# Tuning a nanobody against an RloB family protein

The target is an RloB family protein from Ruminobacter, which may be one domain of a longer chain: MYSFNTITSVPCFEYWFLLHFEYTTKSFHSASAVISDLKKHIPAYSKNNMRIFDTLNARLQIAIQNAEKANESAQKAGTDNPSTKVVDLVNYLLNLKK

The starting design is a nanobody, numbered here sequentially from its first residue: QVQLQESGGGLVQPGGSLRLSCTASESDSLIDVMGWYRQISGKERELVARIIYLVGRIDYSDSVKGRFTITRDNTKNTVYLQMNSLKRGDTAVYYCNARDALSPGGADIWGQGTQVTVSS

Co-folded model of the target and the binder:
Amino acid sequence: MYSFNTITSVPCFEYWFLLHFEYTTKSFHSASAVISDLKKHIPAYSKNNMRIFDTLNARLQIAIQNAEKANESAQKAGTDNPSTKVVDLVNYLLNLKK
Amino acid sequence: QVQLQESGGGLVQPGGSLRLSCTASESDSLIDVMGWYRQISGKERELVARIIYLVGRIDYSDSVKGRFTITRDNTKNTVYLQMNSLKRGDTAVYYCNARDALSPGGADIWGQGTQVTVSS
């Protein structure tokens, strides 16, 4: 069983959200830098506002593609910034269909 | 931290309906799952219905499919459980559950529970 306690995003979870709107592999010095970029797409973004998922779910396939490319780029460069393992969880959940 | 405010529940006759609601308080948490579990007396807590926000998927237990409907109002961080065609076997304490994606180990957050009793 895949465990949520092994899911990471560097530098923060919002990098996964950002990949719904753009592909980028630039290094981020802080979570705030990622959130600043995310707010260019979602100006009213806040962590506890679940309305973001109404927007994100329509972009899920693009986010998966972007995250897999970004993770491959990070591995080839010998870095984890930026990267996100949330895509592994997403793929796991999508494959639990009956 | 995140707190869950539950409402609804009560006594209803077989075939009746109830609507439960659960609102997550505003916090720095990132809630990526919300739903309902129930504990039938003498049994383990079991899933009833959940929304997995990360993939936009709704899961139902087989025992409630077609009778219960979970819906969301993300402007209020609220989920609703519409329970139709209630049976005596649906009698249980119903717990709202939320998961904070940012907590180590994916910690579950639980409501206080609300009693649903189906009896004639």
């Amino acid at each position: 069983m895949y465990s949520f306690n092994t899911i990471t995003s560097v530098p923060c979870f919002e990098y996964w959200f950002l990949l719904h709107f753009e592909y980028t592999t630039k290094s981020f010095h802080s979570a705030s830098a990622v959130i600043s970029d995310l707010k260019k797409h979602i100006p009213a973004y806040s962590k506890n506002n679940m309305r973001i998922f109404d927007t994100l779910n329509a972009r899920l396939q693009i986010a998966i593609q972007n995250a897999e490319k970004a993770n491959e780029s990070a591995q080839k460069a010998g870095t984890d910034n930026p990267s996100t393992k949330v895509v592994d969880l997403v793929n796991y959940l999508l494959n639990l269909k009956k | 931290q995140v707190q869950l405010q539950e409402s609804g529940g009560g006594l209803v006759q077989p075939g009746g309906s109830l609507r439960l609601s659960c609102t997550a308080s505003e916090s720095d948490s990132l809630i990526d799952v919300m739903g309902w579990y129930r504990q039938i007396s003498g049994k383990e807590r079991e899933l009833v219905a959940r929304i997995i926000y990360l993939v936009g998927r709704i899961d139902y237990s087989d025992s409630v499919k077609g009778r219960f409907t979970i819906t969301r109002d993300n402007t209020k961080n609220t989920v609703y459980l519409q329970m139709n065609s209630l049976k005596r076997g649906d009698t249980a304490v119903y717990y709202c559950n939320a998961r904070d994606a940012l907590s180590p180990g994916g910690a579950d957050i639980w409501g206080q529970g609300t009693q649903v009793t189906v009896s004639s």

Every structure described below, and every gain, loss or lack of change, was computed and not measured.

## CDR1 and CDR2, positions 27 to 55

The starting design served as the first template. The first candidate made two replacements in it: S to T at position 27, in CDR1, and I to P at position 52, in CDR2. The backbone of S27 had hydrogen-bonded to the target's N48, and I52 had rested against the target's L93. This candidate was much less likely to bind, by the model, so the template stayed as it was. No reliable placement on the target was predicted, which leaves no new contacts to read. Proline is rigid and may not have suited CDR2, but the two changes were never separated.

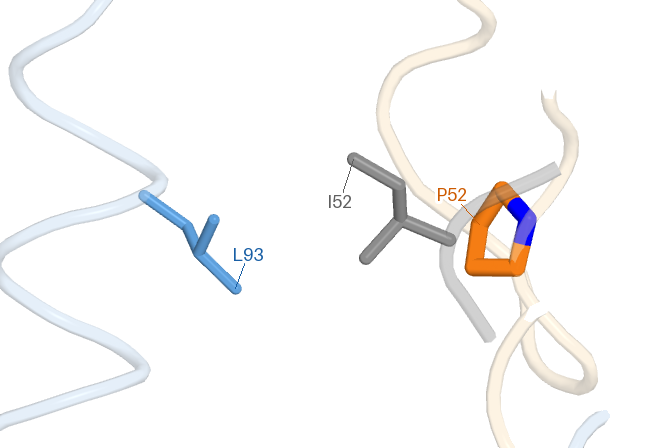
I to P at position 52, laid onto the earlier design's pose near target L93, with the old side chain gray, the new one orange and target residues blue. Each close-up shows one of several predicted models, with close polar atoms joined by dashes; the description keeps to bonds found in a majority of the models.

The next candidate replaced L with D at position 54, in CDR2, and G with R at position 105, in CDR3. L54 had sat among the target's F13, V86 and L89, while G105 had only grazed the target's N5. The candidate was expected to be a far weaker binder, and the template was kept. Again the model settled on no dependable placement. A negative charge probably fits poorly among such greasy side chains, though the new arginine may also have contributed.

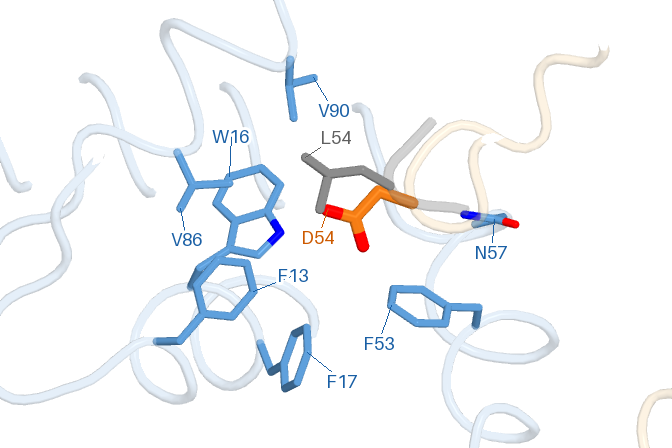
L to D at position 54, laid onto the earlier design's pose among target residues F13, W16, F17, F53, N57, V86 and V90.

Two swaps between similar side chains followed: L to I at position 30, in CDR1, and I to L at position 52. L30 had packed against the target's F13 and F17, and I52 against the target's L93. By the model, this candidate was more likely to bind, and it became the new template with both replacements. I30 kept both phenylalanines and also reached the target's K47, while L52 merely skimmed L93. Elsewhere, the binder's L102 gained contact with K47, and N77 lost its hydrogen bond to the backbone of M50. Leucine and isoleucine match in size and greasiness, so side-chain shape may be what mattered.

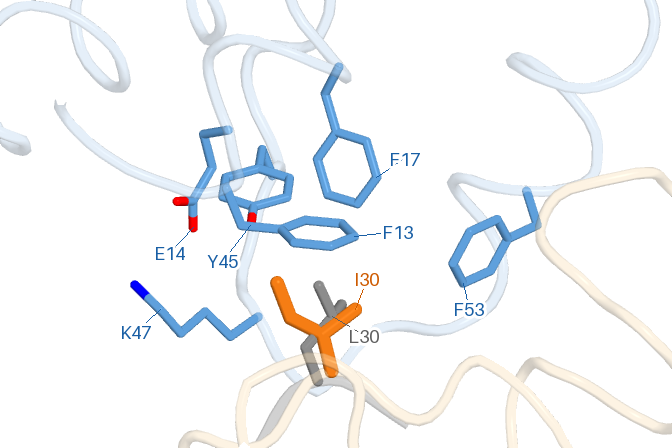
L to I at position 30, near target residues F13, E14, F17, Y45, K47 and F53.

D to I at position 32, in CDR1, was then paired with V to I at position 55, in CDR2. D32 had lightly touched the target's L89; V55 had nestled among the target's L60, V90, L93 and L94. The pair was expected to be a stronger binder, and both replacements entered the template. I55 held all four of its neighbors, and I32 made light contact with the target's F13, F53 and L89. The binder's L54 also reached V90, and D28 reached K47, although L102 moved off F13. Larger or less polar side chains probably suited these greasy surroundings, but the two contributions cannot be split.

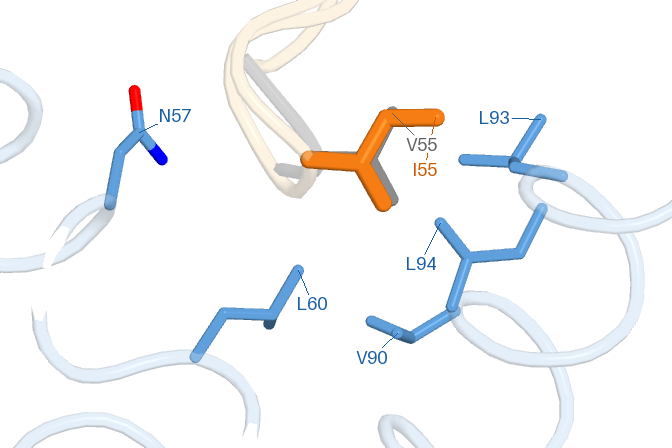
V to I at position 55, near target residues N57, L60, V90, L93 and L94.

Position 55 was changed again, from I to G, together with G to Y at position 105. I55 had been packed against the target's L60, V90, L93 and L94, and G105 had just brushed N5. The outcome was a large drop: the candidate was much less likely to bind, by the model, and was not adopted. G55 kept none of the old packing and offered only a backbone hydrogen bond to the target's N57. Y105 did no more than graze F4 and N5. Glycine has no side chain to fill the space isoleucine had occupied, a likely part of the loss, although Y105 came with it.

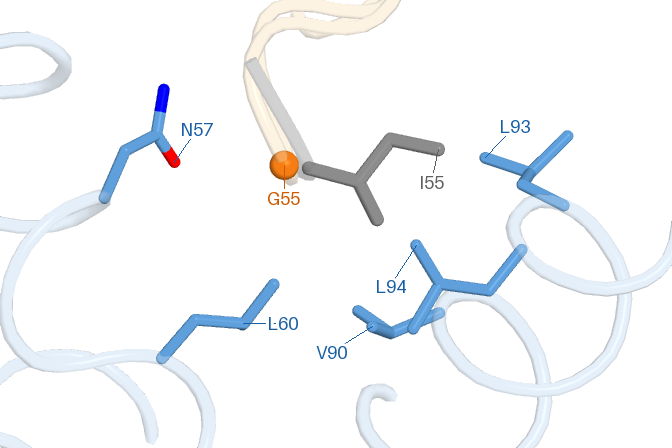
I to G at position 55, near target residues N57, L60, V90, L93 and L94.

## CDR3 alongside CDR1 and CDR2

A triple candidate carried I to Y at position 30, R to T at position 57, in CDR2, and A to M at position 101, in CDR3. I30 had touched the target's F13, F17 and K47, R57 had lain against K98, and A101 had packed on F13. The triple was expected to be a weaker binder, so the template did not change. Y30 kept F13 and K47, lost F17, and gained a hydrogen bond to the target's E14. M101 added I7 to its contact with F13, but T57 only skimmed K97, and L102 lost K47. With gains and losses mixed, the contacts do not clearly explain the result.

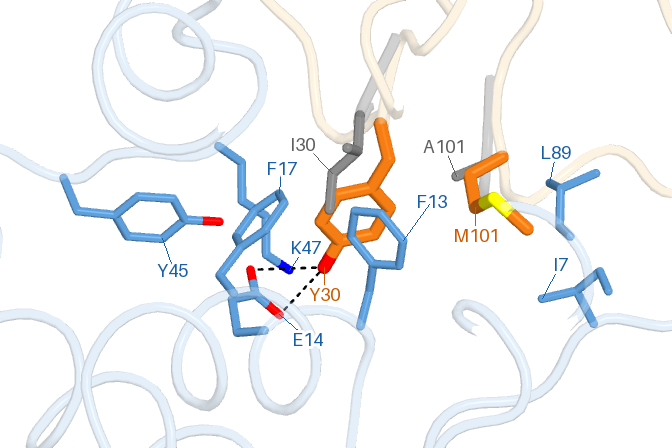
I to Y at position 30 and A to M at position 101, near target residues I7, F13, E14, F17, Y45, K47 and L89.

Another triple combined I to N at position 55, A to G at position 101 and L to I at position 102, in CDR3. I55 had rested on the target's L60, V90, L93 and L94, A101 on F13, and L102 on K47. By the model it was less likely to bind, and the template held. N55 retained L93 and L94 but lost L60 and V90. G101 barely met F13, whereas I102 exchanged K47 for F13. Asparagine is polar, a probable mismatch for the greasy patch around position 55, but all three changes arrived together.

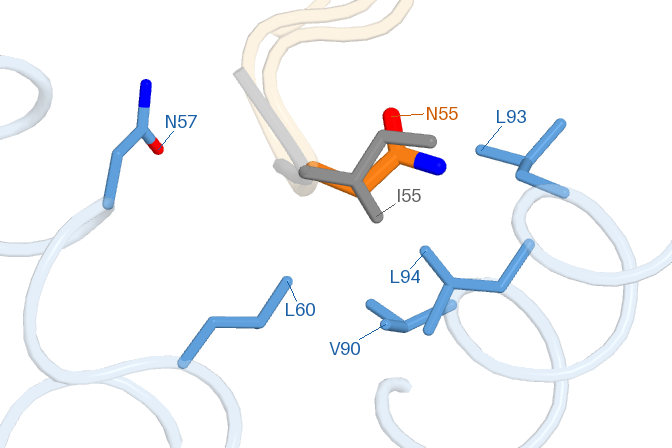
I to N at position 55, near target residues N57, L60, V90, L93 and L94.

Position 54 returned with L to E, accompanied by L to P at position 102. L54 had been surrounded by the target's V86, L89, V90 and L93, and L102 had touched K47. The prediction fell sharply: this candidate was expected to be a much weaker binder and was set aside. E54 found a hydrogen bond to the target's W16 and packed against W16 and F53, yet it left the whole former cluster. P102 had no lasting contact. Placing a charge where a greasy side chain had been probably cost more than the new hydrogen bond returned, though P102 may share the blame.

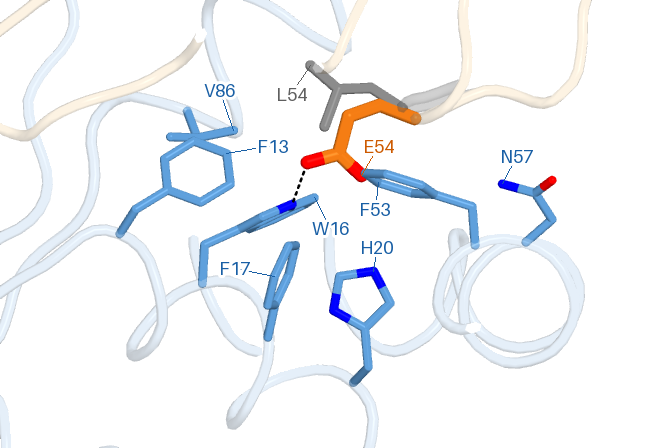
L to E at position 54, near target residues F13, W16, F17, H20, F53, N57 and V86.

## Position 53 and its surroundings

Three replacements came next: I to Y at position 31, in CDR1, Y to F at position 53, in CDR2, and G to S at position 56, also in CDR2. I31 had packed on the target's M50. Y53 had packed on the target's M50 and F53, with a backbone hydrogen bond to N57, which G56 had lightly touched. The candidate was less likely to bind, by the model, and the template was retained. The new F53 kept its packing but not its backbone hydrogen bond. S56 gained a hydrogen bond to N57, while Y31 only grazed M50 and the target's F53. The bulkier Y31 may have fitted poorly, but nothing here isolates it.

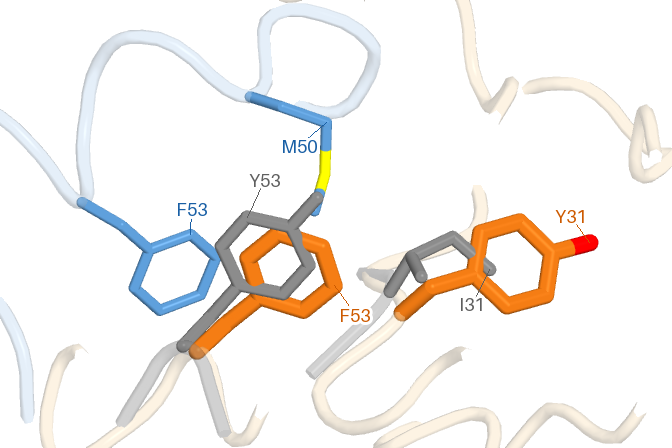
Y to F at position 53 and I to Y at position 31, near target residues M50 and F53.

S to E at position 27 was then tried with Y to Q at position 53. S27 had only grazed the target's N48, while Y53 had packed on M50 and the target's F53 and hydrogen-bonded through its backbone to N57. This candidate was expected to bind about as well as the template, which was not replaced. E27 still grazed N48. Q53 gave up M50 but kept the target's F53 and the backbone hydrogen bond, and L54 regained F13. These retained contacts may have offset the loss of the aromatic ring.

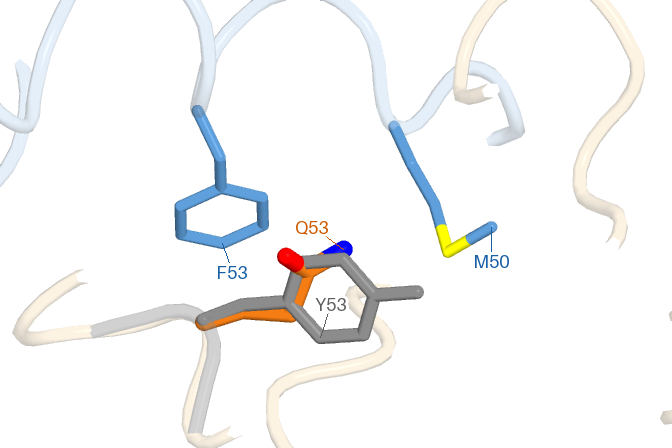
Y to Q at position 53, near target residues M50 and F53.

In CDR3, R became H at position 99 and G became T at position 105. R99 had brushed the target's F4, and G105 had brushed N5. The model saw practically no difference in the likelihood of binding, and the template stayed. H99 settled more firmly against F4, while T105 still only grazed N5. Both sites had been lightly engaged to begin with, so there was perhaps little to lose.

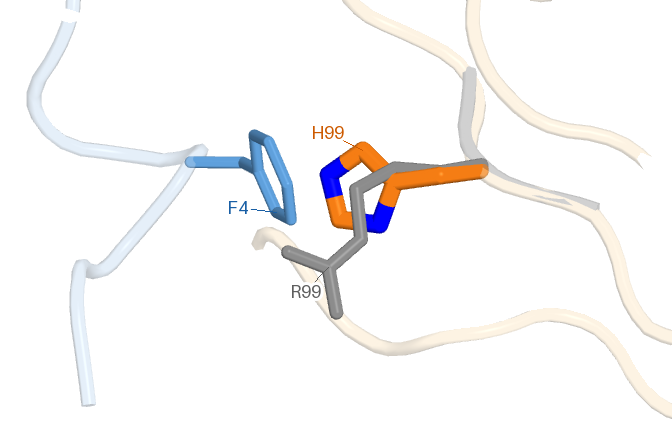
R to H at position 99, near target residue F4.

Y to I at position 53 was next combined with I to M at position 55. Y53 had packed on the target's M50 and F53, with its backbone hydrogen bond to N57; I55 had packed on L60, V90, L93 and L94. The pair was expected to be a far weaker binder, and neither replacement was kept. I53 held only the target's F53, losing both M50 and the hydrogen bond. M55 held L93 and L94 but not L60 or V90. Isoleucine lacks tyrosine's aromatic ring, which may have mattered, but contact was lost at both positions.

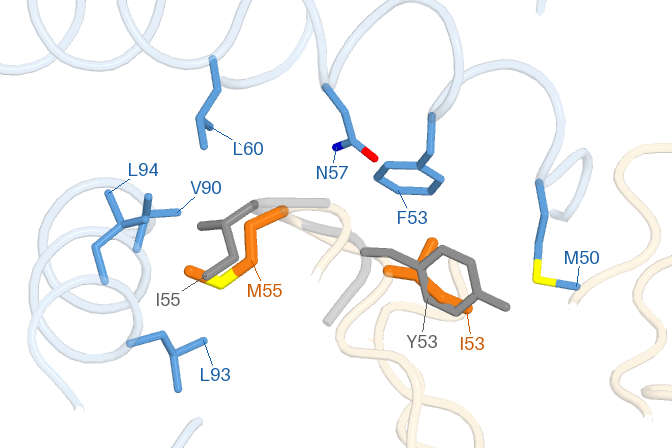
I to M at position 55 and Y to I at position 53, near target residues M50, F53, N57, L60, V90, L93 and L94.

## From CDR1 to the far end of CDR3

The next candidate carried V to I at position 33, in CDR1, Y to F at position 53, and G to I at position 106, in CDR3. V33 had no lasting target contact, Y53 had the contacts just described, and G106 had only grazed the target's F4 and N5. By the model, this candidate was more likely to bind, and all three replacements joined the template. F53 preserved the packing and the backbone hydrogen bond of Y53. I106 packed on F4 and I7, and I33 skimmed L93. R72, in the framework, gained a hydrogen bond to the backbone of M50, while N74 lost its contacts there. I106 probably helped by placing a greasy side chain where glycine had none, but the three shares remain unknown.

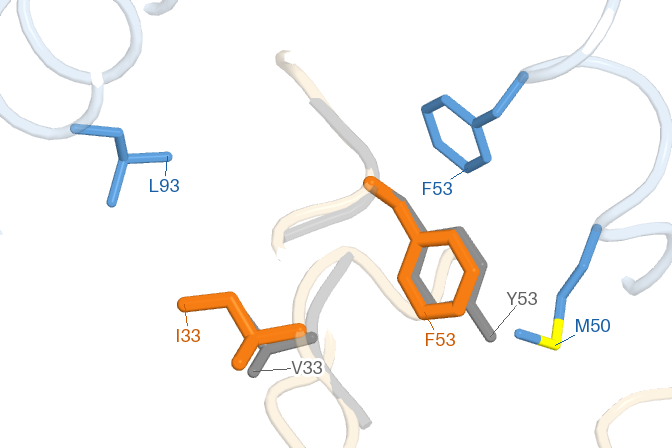
Y to F at position 53 and V to I at position 33, near target residues M50, F53 and L93.

I to M at position 32, R to V at position 57 and I to S at position 106 were then made together. I32 had lightly touched the target's F13, F53 and L89; R57 had hydrogen-bonded to the backbone of L96; I106 had packed on F4 and I7. The candidate was much less likely to bind, by the model, and the template was unchanged. M32 packed on F13, but V57 traded the hydrogen bond for packing on K97, and S106 only grazed F4 and I7. Valine's side chain cannot hydrogen-bond, and serine is small and polar, so either change may have hurt.

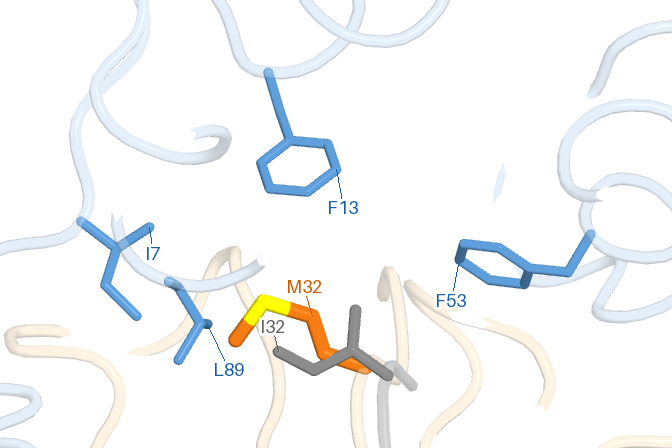
I to M at position 32, near target residues I7, F13, F53 and L89.

Two isoleucines became leucines in the following candidate, at positions 30 and 106. I30 had touched the target's F13, F17 and K47, and I106 had touched F4 and I7. It was expected to be a weaker binder and was not carried forward. L30 lost K47, while L106 kept I7 but exchanged F4 for L89. With size and greasiness matched, shape is again the likely difference, at one position or both.

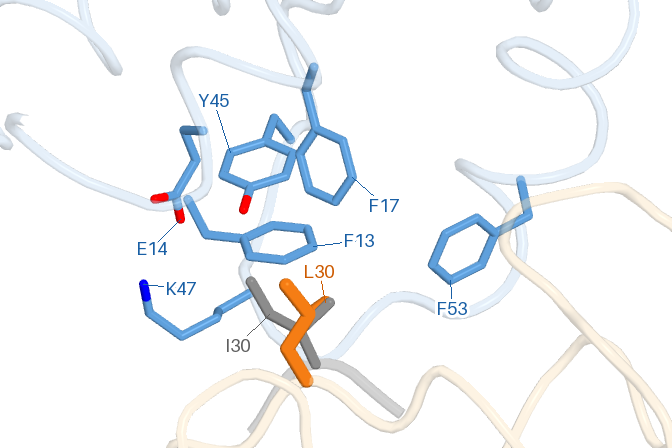
I to L at position 30, near target residues F13, E14, F17, Y45, K47 and F53.

I to M at position 30 was joined by I to G at position 55 and G to Y at position 105. I30 had packed on the target's F13, F17 and K47, I55 on L60, L93 and L94, and G105 had grazed F4 and N5. The model gave a steep fall in the likelihood of binding, and the template remained. M30 kept all its neighbors, and Y105 packed on N5 with a backbone hydrogen bond. G55, however, had only a backbone hydrogen bond to N57. The missing side chain at 55 is a plausible cause, but Y105 was present both times this glycine was tried.

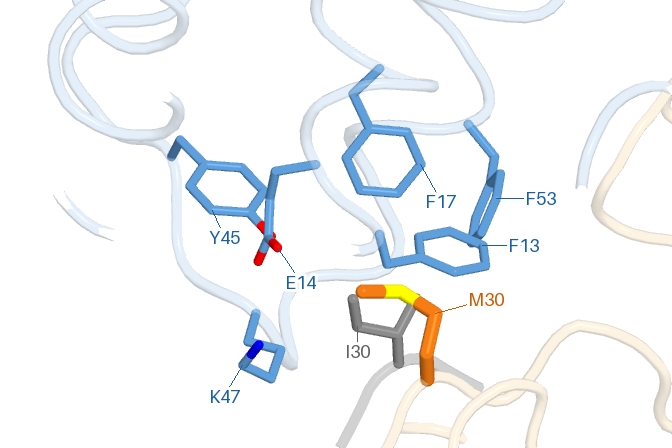
I to M at position 30, near target residues F13, E14, F17, Y45, K47 and F53.

I to L at position 30 was also tested with F to V at position 53. I30 had its contacts with the target's F13, F17 and K47; the binder's F53 had packed on M50 and the target's F53, with a backbone hydrogen bond to N57. This candidate was expected to be a weaker binder, and the template stood. L30 lost K47 but reached M50 and the target's F53. V53 kept only the target's F53, and R72 lost its salt bridge with D54. Valine is smaller than phenylalanine and not aromatic, which may explain the thinner contact at position 53.

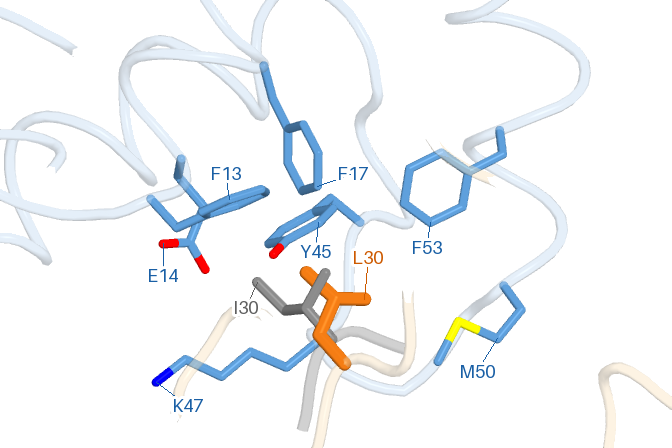
I to L at position 30, near target residues F13, E14, F17, Y45, K47, M50 and F53.

The best design overall was therefore the template that had gained I33, F53 and I106, on top of I30, L52, I32 and I55. It was much more likely to bind than the starting design, by the model: QVQLQESGGGLVQPGGSLRLSCTASESDSIIIIMGWYRQISGKERELVARILFLIGRIDYSDSVKGRFTITRDNTKNTVYLQMNSLKRGDTAVYYCNARDALSPGIADIWGQGTQVTVSS

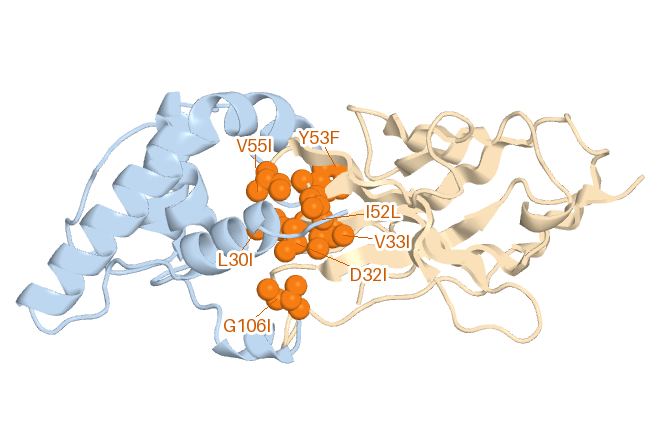
The whole final complex, with the target pale blue, the binder pale orange and the side chains that differ from the start shown as orange spheres.

## What this target wants from a binder

The predictions favor a greasy CDR2 set against the target's helices. Position 54 appears to need leucine or something similarly greasy, since both acidic replacements fell far, each with a partner change. Position 55 favors isoleucine, in reach of L60, L93 and L94; glycine, asparagine and methionine all accompanied losses.

At position 30, isoleucine looks best, beside F13, F17 and K47, as candidates with leucine, methionine or tyrosine there all did worse. Position 53 seems to suit an aromatic side chain against M50 and the target's F53, ideally with the backbone hydrogen bond to N57 intact. Glutamine was tolerated there, so the ring is not a strict requirement. Isoleucine at position 106 is favored for packing on F4 and I7, and arginine at position 57 is worth keeping for its hydrogen bond to the backbone of L96.

Positions 27, 99 and 105 look more forgiving, as E27, H99 and T105 came at no predicted cost. What the predictions advise against is charge at position 54, lost side-chain bulk at position 55 and, more tentatively, proline at positions 52 or 102. Most replacements were tested in company, so these remain leanings to test one at a time.